Mutating a minibinder against a polyketide cyclase/dehydrase

The binder covered a surface of the target, a polyketide cyclase/dehydrase, made of largely hydrophobic strands flanked by loops and helices bearing several acidic side chains. The binder had 70 residues and three helices. All structures and effects on binding were predicted by computer, and none was measured.

Target sequence: MSSRHISRVIAAPAERVYAFAAEPDNLPAWAAGLASAEVTRRGEDLVVASPMGEVTVRFVPRNDLGVLDHVVTLPTGEAVLNPLRVVAHPDGCEVIFTVRRLAMTEEQFDADCAAVAADLDRLRGLVEPGRSEPVPSEPQPSDRAG

Starting binder sequence: DSRYERILKRLRRRLRAVLKRRPEKGMTREEWEELREELAFFFRFAFPGLYSPFPEEMDELFEEFFEEAA

Computed backbone of the complex, before any changes:
């Protein structure tokens, strides 16, 4: 039927947001469903243990086009593509996740879009600098200990 | 059935099979609620289109199994 593009403008450079979101080790920090999941790497796949069985996630190769599309393979064998993009914006960048309605009611669709928006809000909170001084190029919350 | 509905049917069957394999003592109510939230958040991340029926339909499945196990 239709899709909805859920987006957030993030006050941070697109390259930094992309690098953060593209790093599999960072996913549990903003994708709430993975916060306590056991996640391992198997080649190019991210393997997630779940009570329902093994789930794999494969991102498109890293690129300069802002594409973070990923295919999720469920324990039942079904594969699903989740489009995710980081695009230029005058106030930093904009992250866009596409939710497809499929056979949902409008109320169900709204709820799924709200849940995605919450994940993007969490991502934004992790990658934006605090409320302190203006950020010149790439702030680090802390340096490596060296 | 649409592809989406077939995926949901298979996931429901798998969840029911997982719950039936719980040991003789099962889980406490709090452990059940924790599992429910973990699955709901996981499906929200992995396949957002699966999340919205999850609160109602999955709660019914969890409650049926919890009552049967009790």
């Amino acid at each position: 039927m239709s899709s909805r593009h859920i987006s957030r403008v993030i006050a941070a450079p697109a390259e930094r947001v992309y690098a953060f979101a593209a790093e599999p080790d960072n996913l549990p920090a903003w994708a709430a469903g993975l916060a306590s999941a056991e996640v391992t790497r198997r080649g190019e796949d991210l393997v997630v243990a779940s009570p329902m069985g093994e789930v794999t996630v494969r991102f498109v190769p890293r690129n300069d086009l802002g594409v973070l599309d990923h295919v999720v393979t469920l324990p039942t064998g079904e594969a699903v593509l989740n489009p995710l993009r980081v695009v230029a914006h005058p106030d930093g960048c904009e992250v866009i996740f596409t939710v497809r309605r499929l056979a949902m009611t409008e109320e169900q669709f709204d709820a799924d879009c709200a849940a995605v928006a919450a994940d993007l809000d969490r991502l934004r909170g992790l990658v934006e600098p605090g409320r302190s001084e203006p950020v010149p190029s790439e702030p680090q919350p802390s340096d490596r200990a060296g | 059935d649409s592809r989406y509905e077939r995926i949901l049917k298979r996931l429901r069957r798998r969840l029911r099979a997982v719950l039936k394999r719980r040991p003789e003592k099962g889980m406490t109510r709090e452990e059940w609620e924790e599992l429910r939230e973990e699955l709901a958040f996981f499906f929200r991340f992995a396949f957002p289109g699966l999340y919205s029926p999850f609160p109602e339909e999955m709660d019914e499945l969890f409650e049926e199994f919890f009552e049967e196990a009790a």

Each step mutated the parent, meaning the best design so far. Residues belong to the binder unless assigned to the target.

1. Should valine 18 to isoleucine be adopted, the target was predicted to be held more weakly. Val18, in helix 1, only grazed target Pro51. The variant could not be placed reliably, so the cost of the extra methyl group went unexplained.

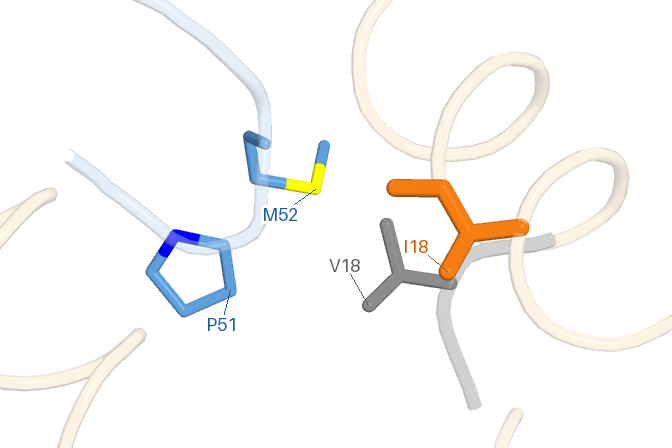
Valine 18 to isoleucine near target Pro51 and Met52, with the old side chain gray, the new one orange and target residues blue. In every panel, a dashed line is a polar contact in that particular model; the discussion ignores those that don't recur across predictions.

2. Binding was evaluated for glutamate 5 to glutamine, isoleucine 7 to tyrosine and arginine 10 to lysine, which together hurt predicted binding. In the parent's first helix, Glu5 had no steady partner, Ile7 lay against target Glu78, and Arg10 touched target Thr76 and formed a salt bridge with that same glutamate. The variant's pose was uncertain, and no single mutation could be blamed.

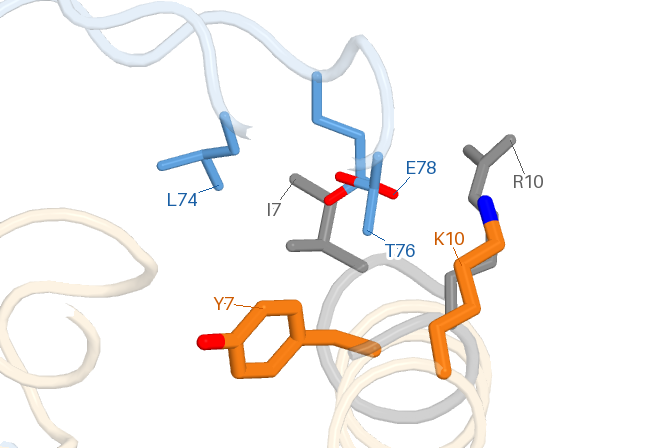
Isoleucine 7 to tyrosine and arginine 10 to lysine, with target Leu74, Thr76 and Glu78.

3. The computed verdict on serine 52 to threonine was reduced binding. Ser52, in helix 3, hydrogen-bonded to the backbone of target Gln108 and, through its own backbone, to target Asp112. Threonine's branched side chain may have fitted this spot poorly, though no dependable pose showed it.

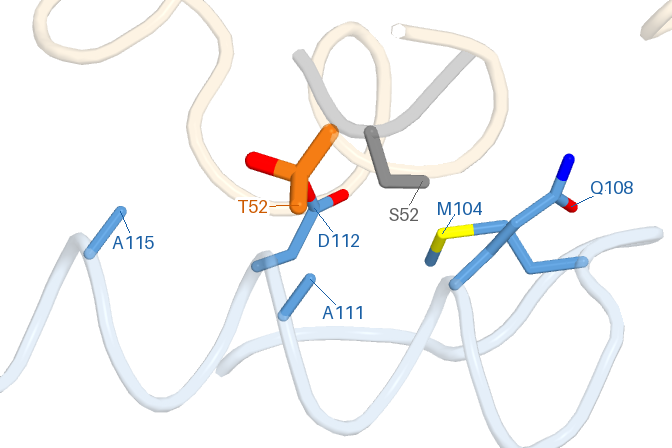
Serine 52 to threonine, overlaid on the parent's pose, near target Gln108 and Asp112.

4. With proline 53 to alanine, the target was expected to be held more weakly. Pro53, in helix 3, scarcely reached target Gln108. So faint a contact did not explain the loss, and the variant's placement was unresolved.

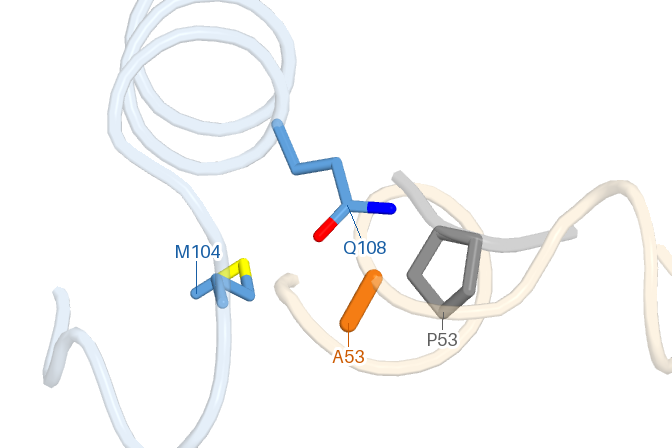
Proline 53 to alanine, with target Met104 and Gln108.

5. Binding was evaluated for phenylalanine 41 to glycine, which helped in the prediction. Phe41, in helix 2, had rested on target Gly33, which Gly41 only brushed. Glycine usually destabilizes a helix, so the gain suggested that the ring had been crowding the target. This variant became the parent.

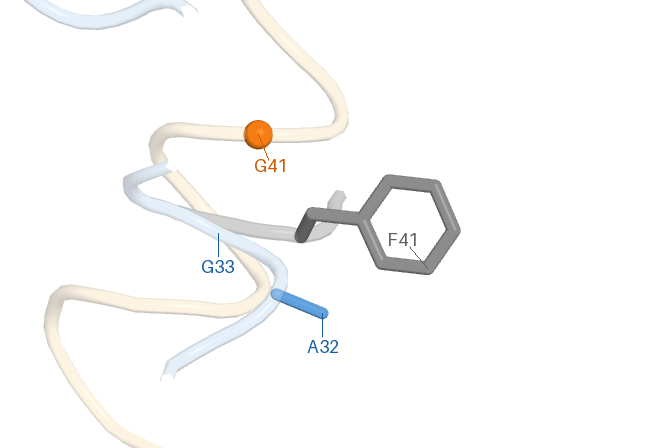
Phenylalanine 41 to glycine, with target Ala32 and Gly33.

6. The verdict on isoleucine 7 to leucine, arginine 10 to alanine and leucine 11 to glycine was greatly reduced predicted binding. The parent's Ile7 and Arg10 met target Glu78, while Leu11 sat against target Met52 and Leu74. No trustworthy pose emerged, but truncating two side chains plausibly cost helix 1 much of its packing.

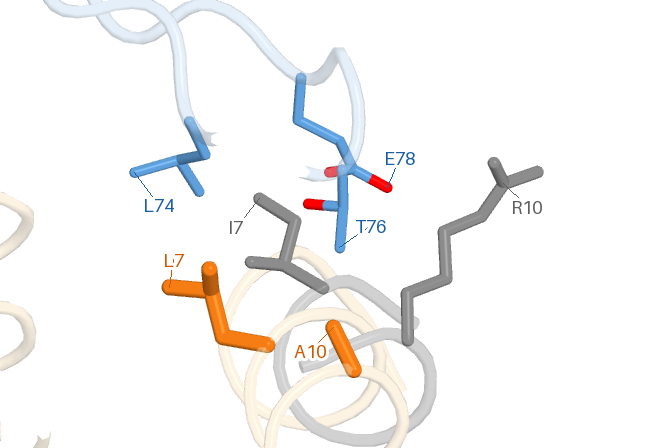
Isoleucine 7 to leucine and arginine 10 to alanine, overlaid on the parent's pose, near target Leu74, Thr76 and Glu78.

7. Should arginine 14 to leucine be adopted, a weaker hold on the target was expected. Arg14, in helix 1, lay against target Met52 and Pro75 and hydrogen-bonded to the methionine's backbone. A leucine side chain cannot make that bond, a possible cause that the variant's uncertain pose left unconfirmed.

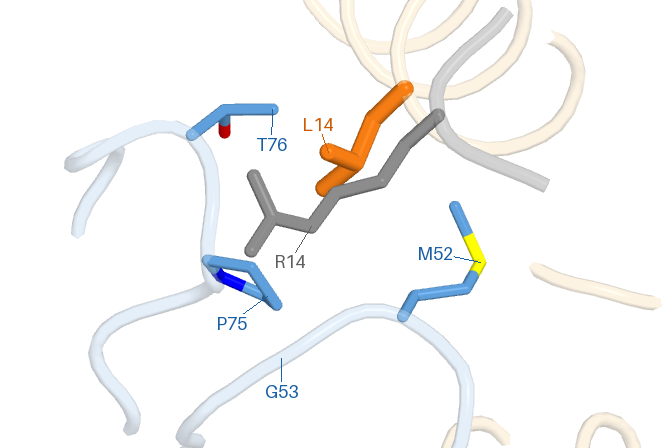
Arginine 14 to leucine, with target Met52 and Pro75.

8. Binding was evaluated for isoleucine 7 to lysine, leucine 11 to isoleucine and arginine 44 to glutamine, which together hurt modelled binding. Lys7 stayed on target Glu78 and added a hydrogen bond to the backbone of target Ala79. Ile11 kept target Leu74 but lost target Met52, and position 44, in helix 2, shifted from target Ala32 to target Ala115. Arg14 and Phe42 both left target Pro75. Looser packing on these target loops may have outweighed new contacts elsewhere, such as Leu50 on target Leu102.

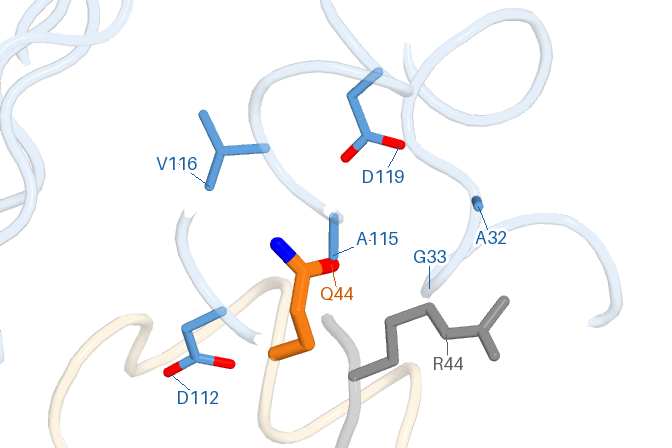
Arginine 44 to glutamine, with target Ala32, Ala115 and Asp119.

9. The computed verdict on leucine 11 to aspartate, leucine 39 to alanine and phenylalanine 45 to arginine was sharply reduced binding. The parent's two leucines together covered target Pro51, Met52 and Leu74, and Phe45, in helix 2, covered target Gly33, Leu34, Val55 and Val57. The variant had no reliable placement, but two new charges and a shortened side chain probably suited this nonpolar surface badly.

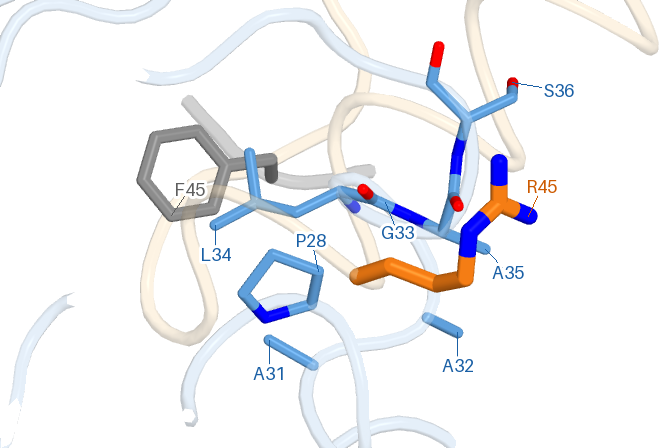
Phenylalanine 45 to arginine, overlaid on the parent's pose, near target Ala31, Gly33 and Leu34.

10. With proline 53 to arginine, the target was predicted to be held far more weakly. A rigid residue that just skimmed target Gln108 became a long, charged one. With no credible pose for the variant, the contacts could not account for the drop.

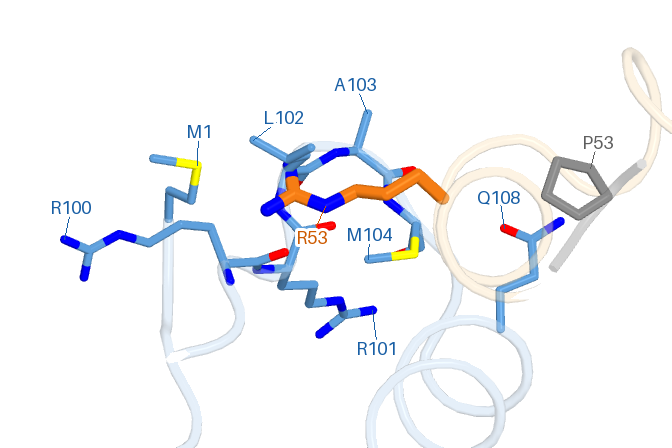
Proline 53 to arginine, overlaid on the parent's pose, near target Ala103, Met104 and Gln108.

11. Binding was evaluated for arginine 10 to glutamate, arginine 14 to histidine and arginine 44 to alanine, which jointly hurt predicted binding. The arginines had supplied the salt bridge to target Glu78, the bond to the backbone of target Met52, and a contact with target Ala32. Glu10 may have repelled target Glu78, although the pose was doubtful and the three effects were inseparable.

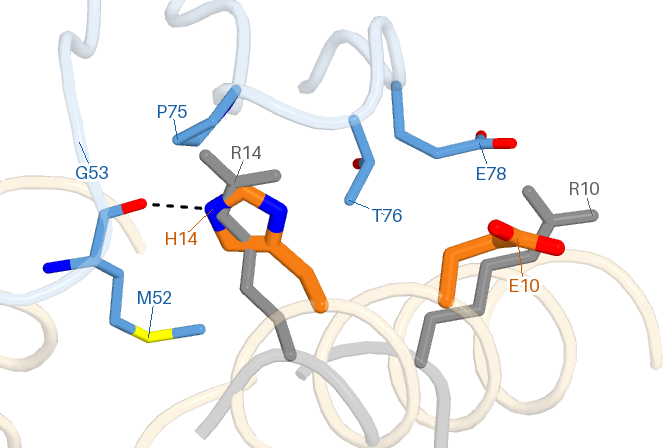
Arginine 10 to glutamate and arginine 14 to histidine, with target Met52, Thr76 and Glu78.

12. The verdict on serine 52 to threonine, now in the Gly41 parent, was again reduced predicted binding. Thr52 still touched target Gln108 but lost the backbone hydrogen bond to target Asp112, consistent with the added methyl group disturbing the local fit.

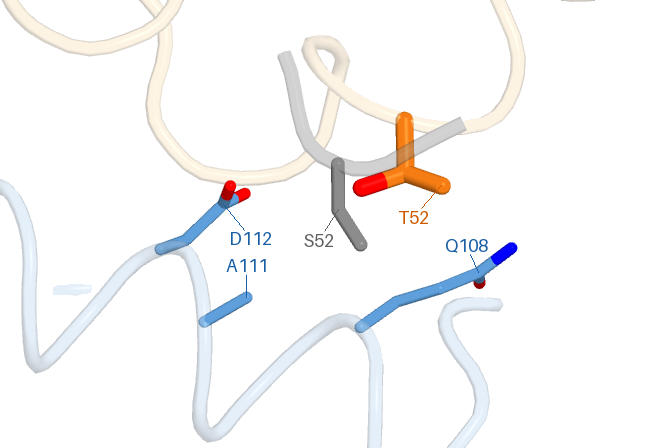
Serine 52 to threonine, with target Gln108, Ala111 and Asp112.

13. Should isoleucine 7 to aspartate, leucine 11 to glutamine and arginine 44 to threonine be adopted, a far weaker hold was predicted. The variant could not be positioned with confidence. Judging from the parent, Asp7 would have faced the like charge of target Glu78, and polar Gln11 the hydrophobic target Met52 and Leu74. The effect of Thr44, replacing an arginine on target Ala32, was unclear.

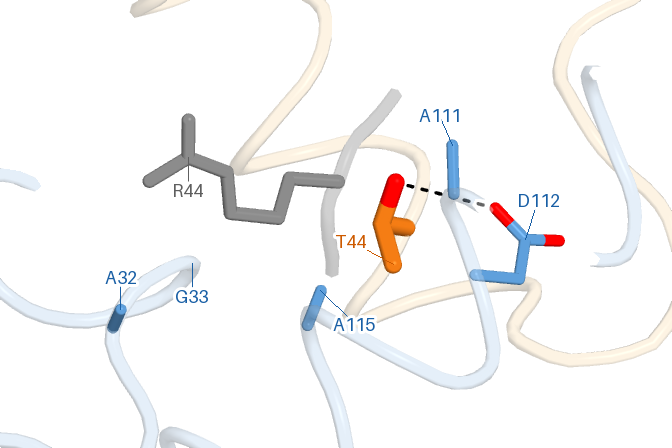
Arginine 44 to threonine, with target Ala32, Asp112 and Ala115.

14. Binding was evaluated for glutamate 38 to leucine, which hurt computed affinity. Glu38, in helix 2, leaned on target Pro51. Leucine could in principle pack against proline too, so this contact did not explain the result, and the variant's pose remained unsettled.

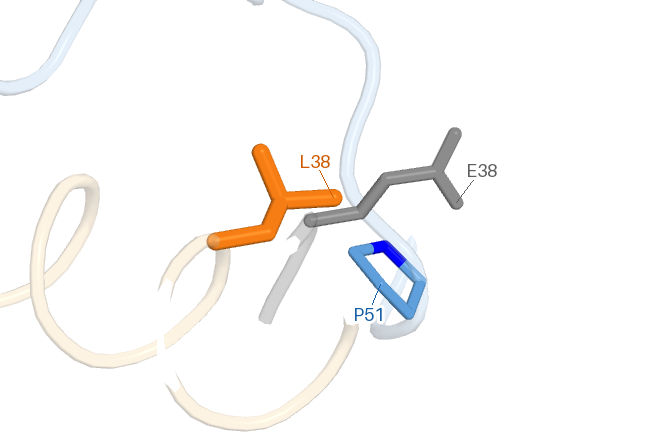
Glutamate 38 to leucine, with target Pro51.

15. The verdict on arginine 10 to asparagine, phenylalanine 42 to isoleucine and proline 53 to arginine was greatly improved predicted binding. Asn10 stayed on target Thr76 and replaced the salt bridge to target Glu78 with a hydrogen bond. Ile42, in helix 2, kept target Ser50 and Val55, left target Met52 and Pro75, and reached target Val48. Arg53 settled against target Gln108.

Elsewhere, Arg44 gained a hydrogen bond to the backbone of target Ala115, and Phe45 exchanged target Gly33 for target Leu27 and Ala31. The smaller Ile42 may have let helix 2 seat better, but no mutation could be credited separately. Arg53 alone had fared far worse in step 10, so its effect apparently depended on context or was outweighed. All three were carried forward in the new parent.

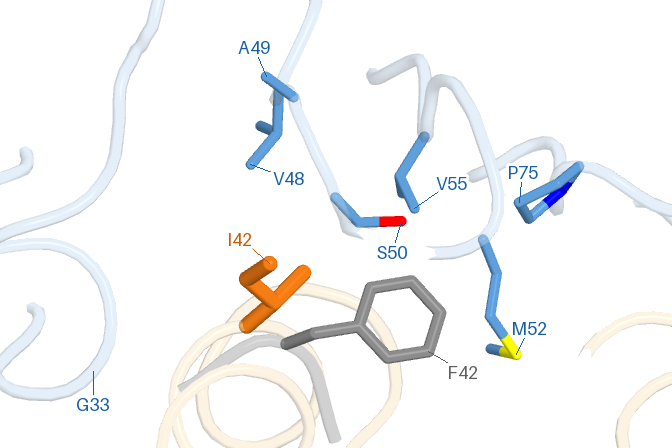
Phenylalanine 42 to isoleucine, with target Val48, Ser50, Met52 and Val55.

16. With arginine 14 to leucine, glutamate 38 to arginine and leucine 39 to methionine, the target was expected to be held much more weakly. Leu14 kept target Thr76 but lost both packing and hydrogen bonding with target Met52. Arg38 lost target Pro51, while Met39 kept that proline but lost target Met52. Releasing this loop probably cost more than new backbone bonds from Leu50 and Tyr51 to target Asp112 returned.

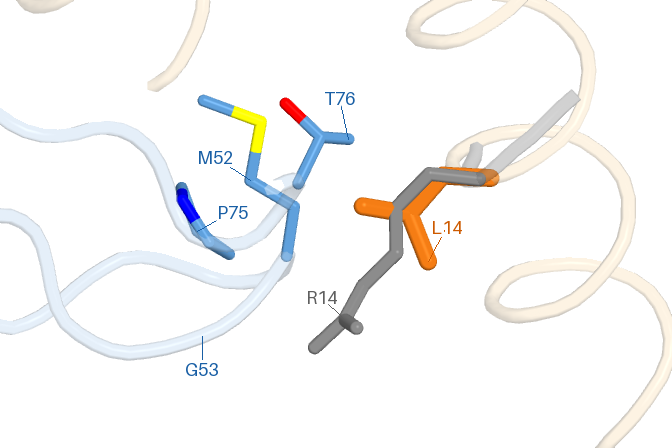
Arginine 14 to leucine, with target Met52 and Thr76.

17. Binding was evaluated for arginine 3 to histidine, which hurt in the prediction. Arg3, early in helix 1, had hydrogen-bonded to the backbone of target Ala79. His3, presumably too short, found no steady partner. New contacts from Leu11 to target Met52 and from Arg53 to the backbone of target Ala103 did not appear to compensate.

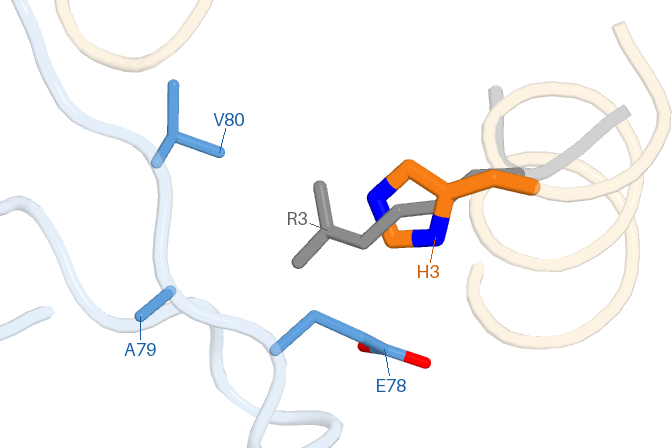
Arginine 3 to histidine, with target Glu78, Ala79 and Val80.

18. The computed verdict on valine 18 to isoleucine, repeated in the current parent, was greatly reduced binding. Ile18 pressed on target Met52, which valine had only grazed, while Phe43 and Phe54 lost their contacts with it. Despite added packing elsewhere, the larger side chain may have displaced better partners for the methionine.

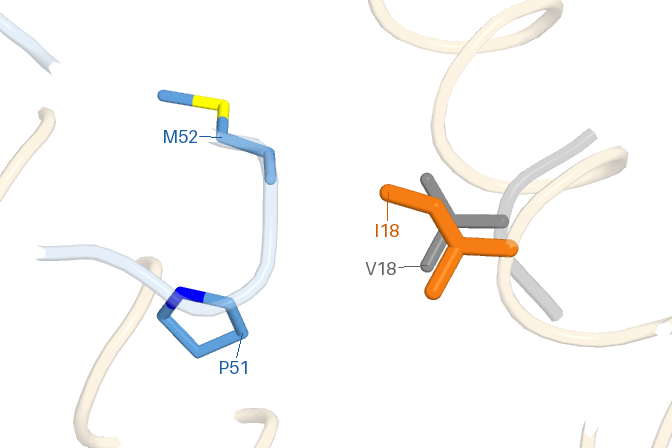
Valine 18 to isoleucine, with target Pro51 and Met52.

19. Should tyrosine 51 to phenylalanine, serine 52 to threonine and glutamate 64 to proline be adopted, a far weaker hold was predicted. Phe51 kept target Asp112 but lost target Ala115. Thr52 retained a hydrogen bond to target Asp112 but lost the one from its backbone. Arg44 lost its bond to target Ala115, and Leu11 and Phe47 left target Leu74. Position 64 had no steady target contact before or after, though proline may have distorted helix 3.

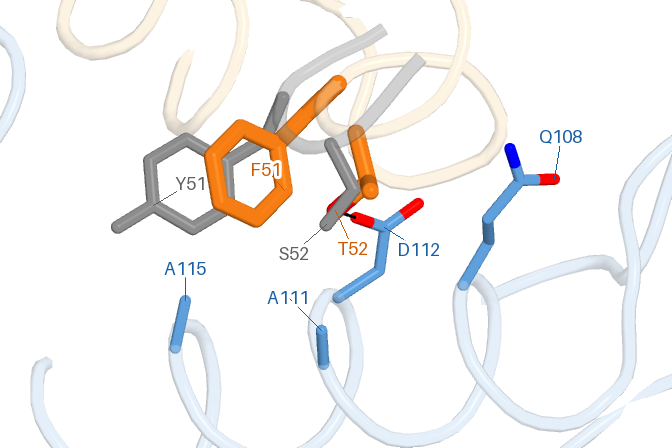
Tyrosine 51 to phenylalanine and serine 52 to threonine, with target Gln108, Asp112 and Ala115.

The best design overall came from step 15 and carried Asn10, Gly41, Ile42 and Arg53. It was predicted to bind far better than the start, with a confidently modelled interface.

Final binder sequence: DSRYERILKNLRRRLRAVLKRRPEKGMTREEWEELREELAGIFRFAFPGLYSRFPEEMDELFEEFFEEAA

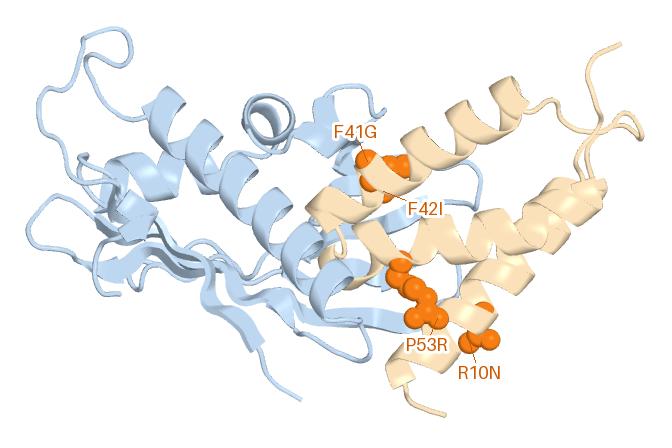
The whole final complex, with the target pale blue, the binder pale orange and side chains that differ from the start as orange spheres.

The predictions favored a hydrophobic center: Ile42 on target Val48 and Val55, Phe45 on target Leu27, Leu34 and Val57, Leu11 and Phe47 on target Leu74, and Leu15, Leu39 and Phe43 around target Met52. Around it they favored polar side chains: Arg3, Arg14 and Arg44 bonded to the target backbone, Arg44 also paired with target Asp119, and Asn10 and Ser52 bonded to target Glu78 and Asp112, respectively. They preferred glycine to phenylalanine at 41 and glutamate to leucine at 38.

They disfavored extra bulk at 18 and 52, shorter replacements for Arg3 and Arg14 and, within combined mutations, polar or truncated side chains in the hydrophobic center. Arg53 was favored only in company with Asn10 and Ile42.